Student: The target is a transcriptional regulator from Gammaproteobacteria, or possibly one domain of it.

Target sequence: MVTCSQYDFIEIACMFNLPVQITLKNGEKHQGSAFDTGYDIERQECLFLDIDGEHISFPTEQLIAMRALKDNPHFSEVTFG

Starting minibinder, 64 residues: SREEEKVFIAYLKFVKIQRRRIKKVKAGRMTLEEFISFFNFGRKAFPKYREPLDKLMKELLKQL

Structure prediction before any mutation:
């Protein structure tokens, strides 16, 4: 469901360690600092957030939205799909 | 300086991203247009590194 242009903003968030709130397909919301993308053990592409000092992965396919928690020149909120 | 260090770290992350993205283009999972669009974002975002970025673009396009 995530297009390549929406992936640009995921990478931008990670490049600049932006604090974000993500919303998942299951309705869950999580807040943390974006810090990397990569693959998990199941080889799914993931966004990695630092949440209270823990590194938590979220498959990018499960993202519905990502909202910047800090003003920046690149985006305020991105929807996926 | 600390600001210069942050910019350099972001630039290094951008290079890593573009090296991953060219593989997606080769596999048909990303269009060349999408790849170039984000590369152009990086070229504007990192003016100090434009020359190495232009060299990187040439290197990556050869992989196609």
């Amino acid at each position: 469901m995530v297009t390549c242009s929406q992936y640009d903003f995921i990478e931008i968030a990670c490049m600049f360690n932006l604090p974000v709130q993500i919303t998942l397909k299951n309705g869950e919301k999580h807040q943390g600092s974006a810090f990397d993308t990569g693959y998990d053990i199941e080889r799914q592409e993931c966004l990695f957030l630092d949440i209270d000092g823990e590194h938590i992965s979220f498959p990018t396919e499960q993202l519905i939205a990502m909202r910047a928690l800090k003003d920046n020149p690149h985006f305020s909120e991105v929807t996926f799909g | 300086s600390r600001e210069e260090e942050k910019v350099f770290i972001a630039y290094l992350k951008f290079v890593k991203i573009q090296r991953r993205r060219i593989k997606k283009v080769k596999a048909g999972r990303m269009t060349l247009e999408e790849f170039i669009s984000f590369f152009n974002f990086g070229r504007k975002a990192f003016p100090k590194y434009r020359e190495p970025l232009d060299k990187l673009m040439k290197e990556l396009l050869k992989q196609l």

What is the site like?

Tutor: Everything said here about binding, structures and outcomes alike, is computed rather than measured. The target offers a hydrophobic patch of Ile12, Met15 and Phe16, with Cys4 and His74 nearby, beside the acidic Asp8, Glu11, Asp36 and Glu45. From its first helix, the binder pairs Lys16, Arg20, Arg21 and Lys24 with those acids, while its Ala10, Phe14, Ile17, Phe38, Phe41 and Phe46 cover the patch. This design is our template, meaning the best so far, on which each variant is built.

Student: Would the K13Y/R21H/K24N variant hurt the binder's grip on the target?

Tutor: Yes, predicted binding weakens greatly. In the template, binder Lys13 hydrogen-bonds to the target's Cys14 backbone and Asn17, while Arg21 and Lys24 form salt bridges with target Asp8 and Glu45. The variant has no reliable placement, perhaps because it sheds so much positive charge beside an acidic surface.

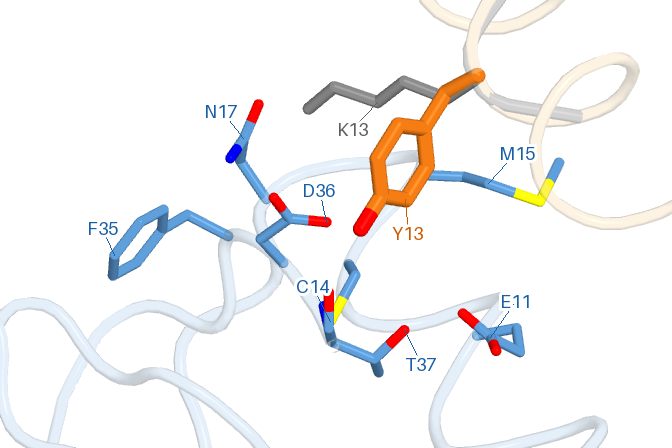
K13Y laid onto the template's pose near target Cys14, Met15 and Asn17, with the old side chain gray, the new one orange and target residues blue. Only one of the repeated predictions is pictured each time, with dashes for its possible hydrogen bonds; the text goes by what most predictions agree on, which may be fewer bonds.

Student: Does R29Y/M30Y/F41V disrupt the binder's association with the target?

Tutor: Yes, modelled association is badly disrupted. Binder Arg29, in a loop, has no steady contact, but its neighbor Met30 touches target Cys4, and Phe41 on the second helix rests against target Ile12 and His74. The new contacts are uncertain, though valine may be too short to fill in for the ring.

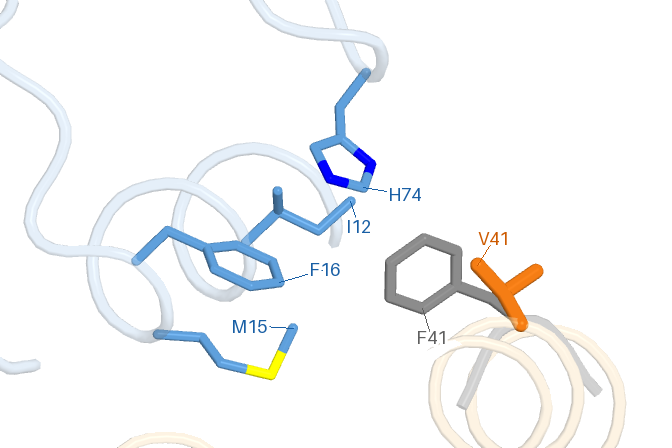
F41V beside target Ile12, Met15, Phe16 and His74.

Student: Up, down, or flat: how does R20K/K24Y/F38L affect binding?

Tutor: Far down in the prediction, with no dependable pose. Binder Arg20 normally pairs with target Glu11 and hydrogen-bonds to Thr37, and Phe38 lies across target Asp8, Glu11 and Ile12. Lysine keeps the charge but lacks arginine's broad hydrogen-bonding head, leucine covers less surface, and Tyr24 cannot form a salt bridge. Any of these could contribute.

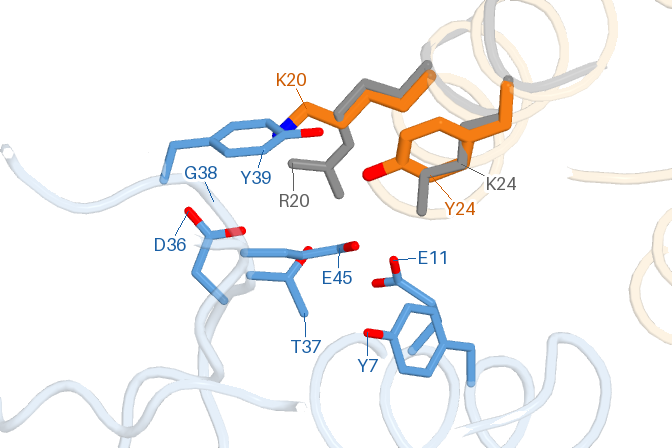
R20K/K24Y laid onto the template's pose near target Glu11, Thr37 and Glu45.

Student: Does R20L/R21F/F38L still hold onto the target as well as before?

Tutor: No, it is predicted to hold on far less well, and where it sits is unclear. Hydrophobic side chains replace the binder arginines that pair with target Glu11 and Asp8. Covering those acids without a partner is probably costly, and the Phe38 ring is gone too.

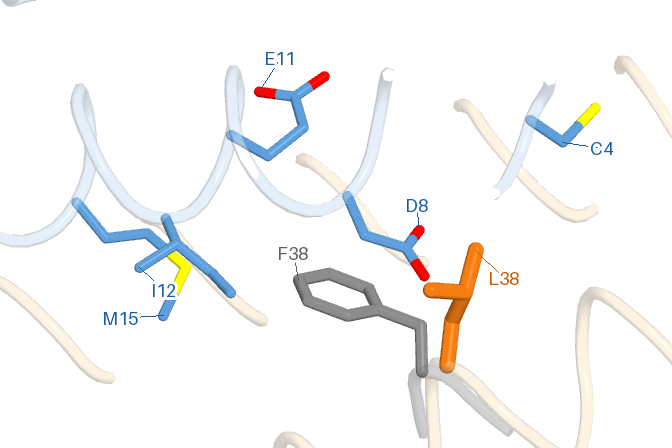
F38L laid onto the template's pose near target Asp8, Glu11 and Ile12.

Student: Would K13L/I17K hurt the grip?

Tutor: Yes, the computed grip is much weaker, with no settled position. Leucine cannot make the side-chain hydrogen bonds of binder Lys13. Binder Ile17 lies against target Glu11 and Met15, and although a lysine there might suit the acid, it is likely a poor neighbor for the methionine.

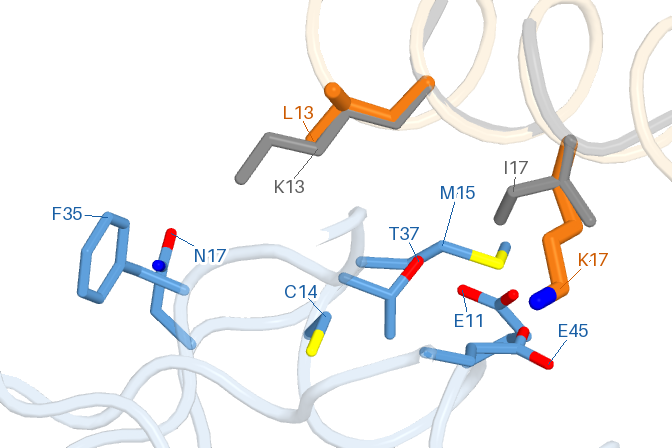
K13L/I17K laid onto the template's pose near target Glu11, Cys14, Met15 and Asn17.

Student: Does E34G/F38A disrupt association?

Tutor: Yes, severely, according to the prediction. On the binder's second helix, Glu34 touches target Cys4 and Phe38 spans target Asp8, Glu11 and Ile12. The variant cannot be placed reliably. Trimming both side chains probably leaves a gap, and glycine may also loosen the helix.

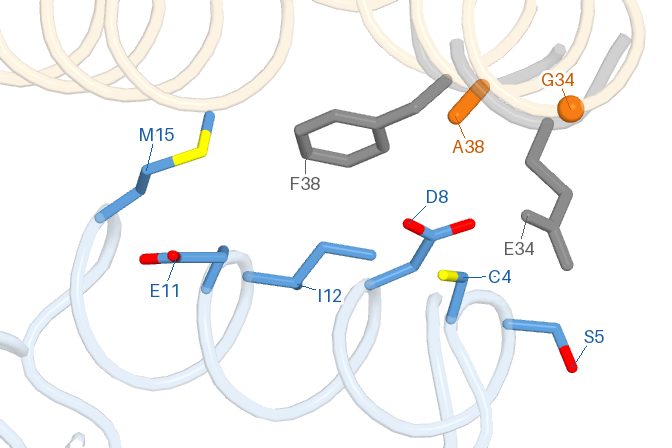
E34G/F38A laid onto the template's pose near target Cys4, Asp8, Glu11 and Ile12.

Student: Up, down, or flat for K13R/R29M/F38V?

Tutor: Predicted binding is far down, and the new contacts are unresolved. Valine is much smaller than binder Phe38 and less comfortable in a helix. Arginine keeps the charge of Lys13 but may fit differently against target Cys14 and Asn17. Binder Arg29 has no steady contact to lose.

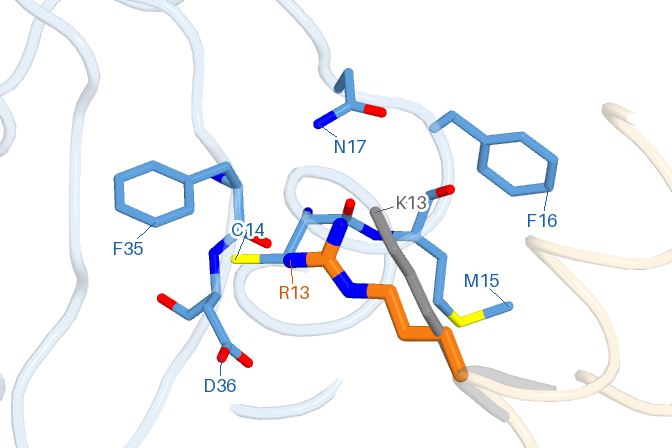
K13R laid onto the template's pose near target Cys14, Met15 and Asn17.

Student: Does R21W/F41Q hold on as well as the template?

Tutor: No, its modelled hold is far poorer, with no clear docking. Tryptophan cannot replace the salt bridge from binder Arg21 to target Asp8, and glutamine puts a polar group where Phe41 meets target Ile12. Both swaps look mismatched to their surroundings.

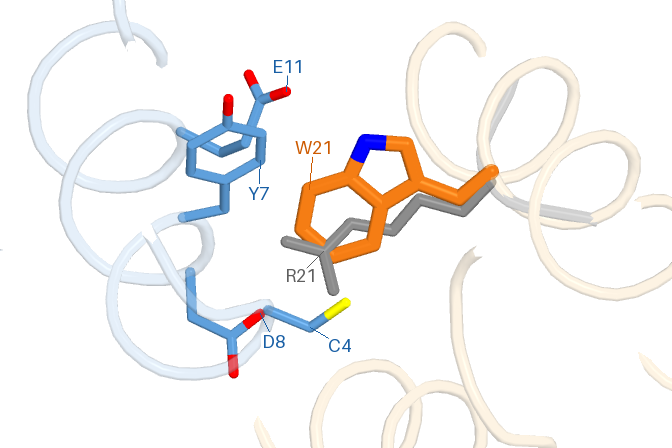
R21W laid onto the template's pose near target Tyr7, Asp8 and Glu11.

Student: Would R20E/K24N hurt the grip?

Tutor: Yes, binding is expected to weaken sharply, and no trustworthy pose emerges. The binder gives up the positive partners of target Glu11 and Glu45. Its new Glu20 would also bring negative charge near target Glu11 and Asp36, so repulsion is plausible.

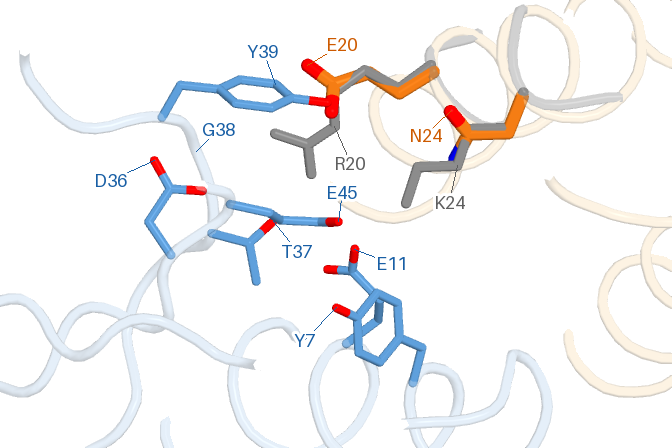
R20E/K24N laid onto the template's pose near target Glu11, Asp36, Thr37 and Glu45.

Student: Does I17H/R20H disrupt association?

Tutor: Yes, predicted association suffers greatly, leaving the arrangement uncertain. Histidine is more polar than binder Ile17, which touches target Met15. It is also shorter than Arg20 and mostly uncharged, so it probably serves target Glu11 and Thr37 poorly.

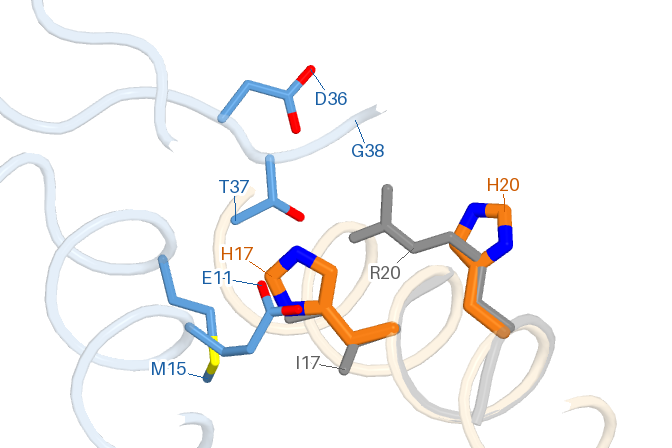
I17H/R20H laid onto the template's pose near target Glu11, Met15 and Thr37.

Student: Up, down, or flat: what does R20Y/F41I do to binding?

Tutor: Far down, as computed, without a convincing placement. Tyrosine removes the charge that binder Arg20 offers target Glu11. Isoleucine keeps position 41 hydrophobic but may not span target Ile12 and His74 as a ring does. The two effects cannot be separated.

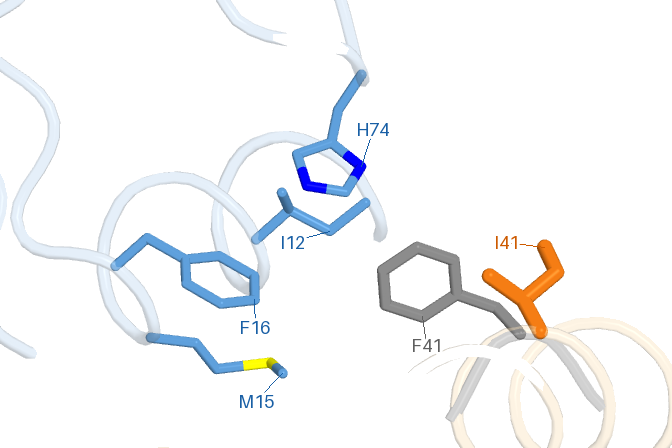
F41I laid onto the template's pose near target Ile12, Met15 and His74.

Student: Does F41M/F46H still hold on as well?

Tutor: No, it is expected to hold on far less well. Binder Phe41 covers target Ile12 and His74, and Phe46, in the following loop, touches target Met15. The new contacts are unknown, but a flexible methionine and a polar histidine may cover this patch less effectively.

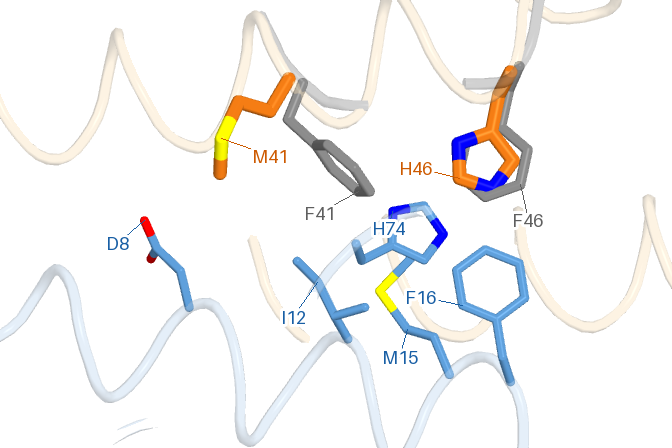
F41M/F46H laid onto the template's pose near target Ile12, Met15, Phe16 and His74.

Student: Would A10Y/R21Y/E34Q hurt the grip?

Tutor: Yes, the predicted grip is much weaker and the pose unreliable. Binder Ala10, on the first helix, sits against target Phe16, where tyrosine may be too bulky. The variant also gives up Arg21, the partner of target Asp8, and neutralizes Glu34 beside target Cys4.

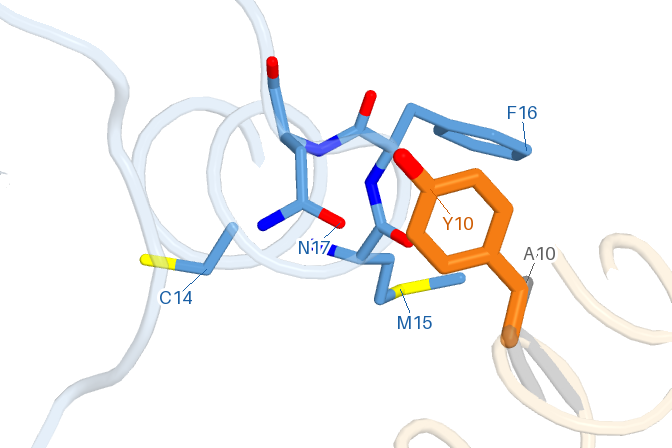
A10Y laid onto the template's pose near target Met15 and Phe16.

Student: Does A10L/E34D disrupt association?

Tutor: Yes, modelled association is plainly worse, though the drop is smaller than for the preceding variants. Leucine may crowd target Phe16 where binder Ala10 fits, and aspartate may fall short of target Cys4, which Glu34 reaches. Without a firm pose, both reasons stay tentative.

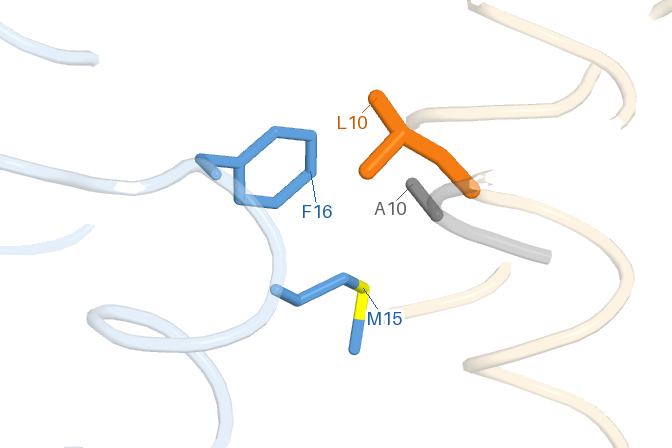
A10L beside target Met15 and Phe16.

Student: Up, down, or flat for F41W/M57L?

Tutor: Up, by a large predicted margin. Binder Trp41 keeps phenylalanine's contacts with target Ile12 and His74 and also reaches Cys4 and Met15. Elsewhere, binder Arg20 shifts its salt bridge from target Glu11 to Asp36. Position 57, on the third helix, has no steady target contact before or after.

The larger ring plausibly fills the hydrophobic patch better, but Leu57 could help through the binder's own fold, so neither swap gets sole credit. Both carry forward in the new template.

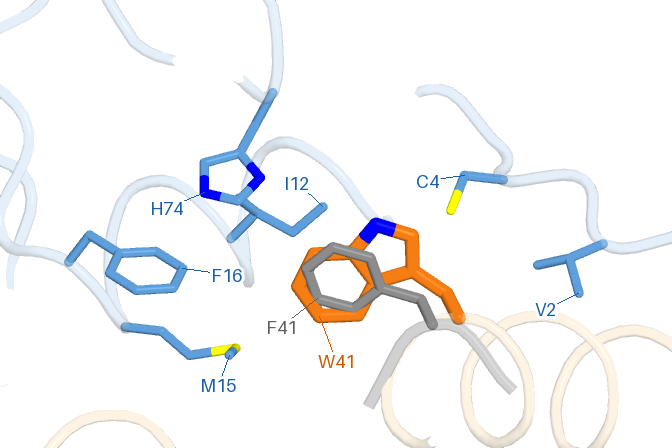
F41W among target Cys4, Ile12, Met15 and His74.

Student: Does R21N/N40M/W41F hold on as well as this template?

Tutor: No, its predicted hold is far weaker. Back as phenylalanine, binder residue 41 keeps target Ile12 and His74 but loses Cys4 and Met15. Asn21 makes no lasting contact where arginine pairs with target Asp8, and Arg20 loses its bridge to target Asp36. Met40, like the asparagine it replaces, has no steady partner. This fits a preference for tryptophan, although the lost salt bridges could matter as much. The template stays.

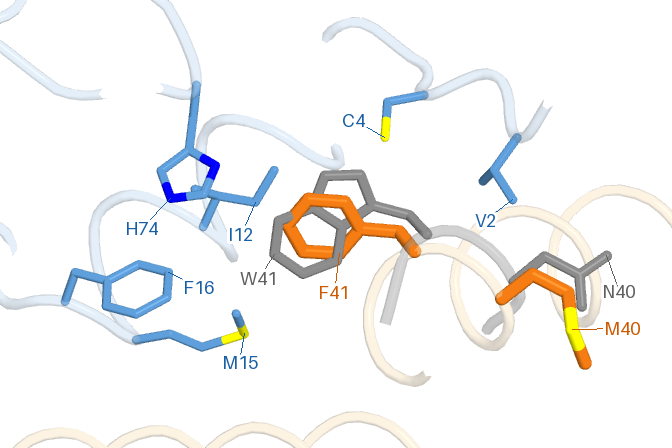
N40M/W41F near target Val2, Cys4, Ile12, Met15 and His74.

Student: Would A10I/I17R hurt the grip?

Tutor: Yes, computed binding falls steeply, and the binder has no secure placement even with Trp41. Isoleucine adds bulk where Ala10 meets target Phe16, and arginine puts a long, charged chain where Ile17 meets target Glu11 and Met15. Crowding at either spot could be responsible.

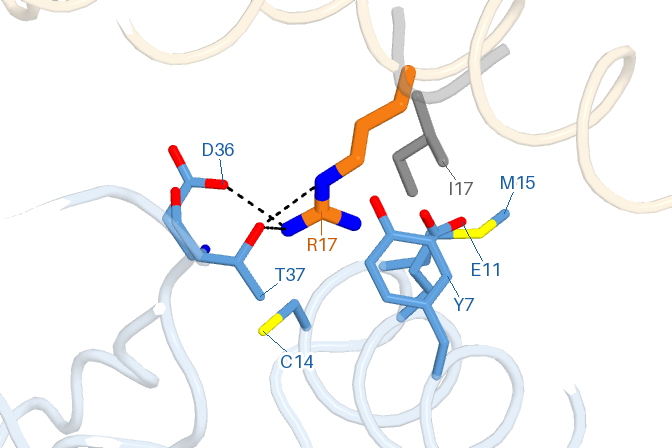
I17R near target Glu11, Met15, Asp36 and Thr37.

Student: Does I17V/N40L/A45E disrupt association?

Tutor: No, predicted association is plainly promoted. Two positions on the binder's second helix that had no steady contact join the interface: Leu40 meets target Val2, and the binder's Glu45 lies against target Phe16, perhaps through the nonpolar stem of its side chain. The smaller Val17 keeps target Glu11 but loses Met15. Binder Phe46 also leaves Met15, and Arg20 loses its bridge to target Asp36.

Wider coverage may outweigh those losses, but no swap is tested alone, so valine could be helpful or merely tolerated. All three are kept.

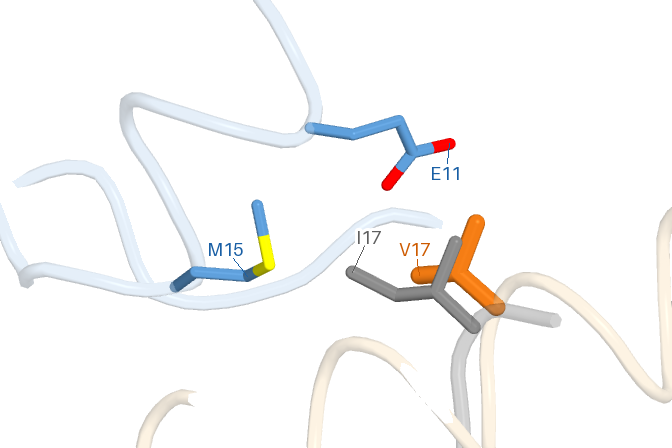
I17V beside target Glu11 and Met15.

Student: Which design is best overall?

Tutor: This one, which carries I17V/N40L/F41W/A45E/M57L relative to the start. It is predicted to bind far better than the starting design, and its interface is modelled with confidence.

Final sequence: SREEEKVFIAYLKFVKVQRRRIKKVKAGRMTLEEFISFFLWGRKEFPKYREPLDKLLKELLKQL

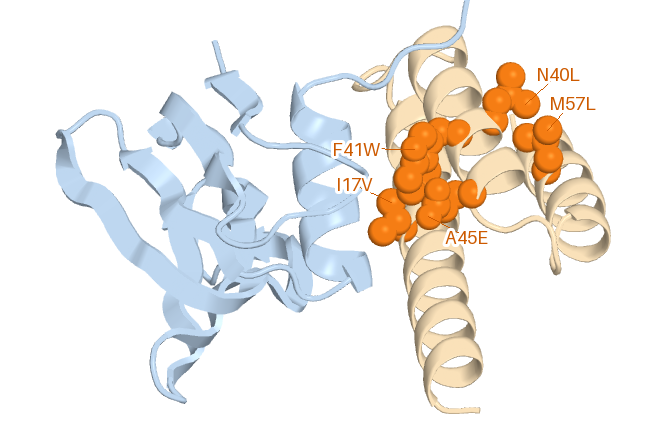
The whole final complex, with the target pale blue, the binder pale orange and the side chains that differ from the start as orange spheres.

Student: So what does this target want from a binder?

Tutor: The predictions favor large aromatic side chains on the second helix: Phe38 against target Cys4, Asp8, Glu11 and Ile12, and Trp41 against Cys4, Ile12 and Met15. Around them, binder Leu40 reaches target Val2, binder Phe14 covers Met15, and binder Glu45 and Phe46 meet Phe16.

On the first helix, they favor a small residue at position 10 and a compact hydrophobic one, valine or isoleucine, at 17. They also favor long, positive side chains along that helix. Binder Lys16, Arg21 and Lys24 pair with target Asp36, Asp8 and Glu45 respectively, while Lys13 hydrogen-bonds to target Cys14 and Asn17, and Arg20 to target Thr37.

Because the swaps come in groups, each single-position rule is an inference. With that caution, the predictions favor binders that avoid extra bulk at 10, polar or charged residues at 17, smaller side chains at 38 and 41, and any loss or reversal of the positive charges facing the target's acids.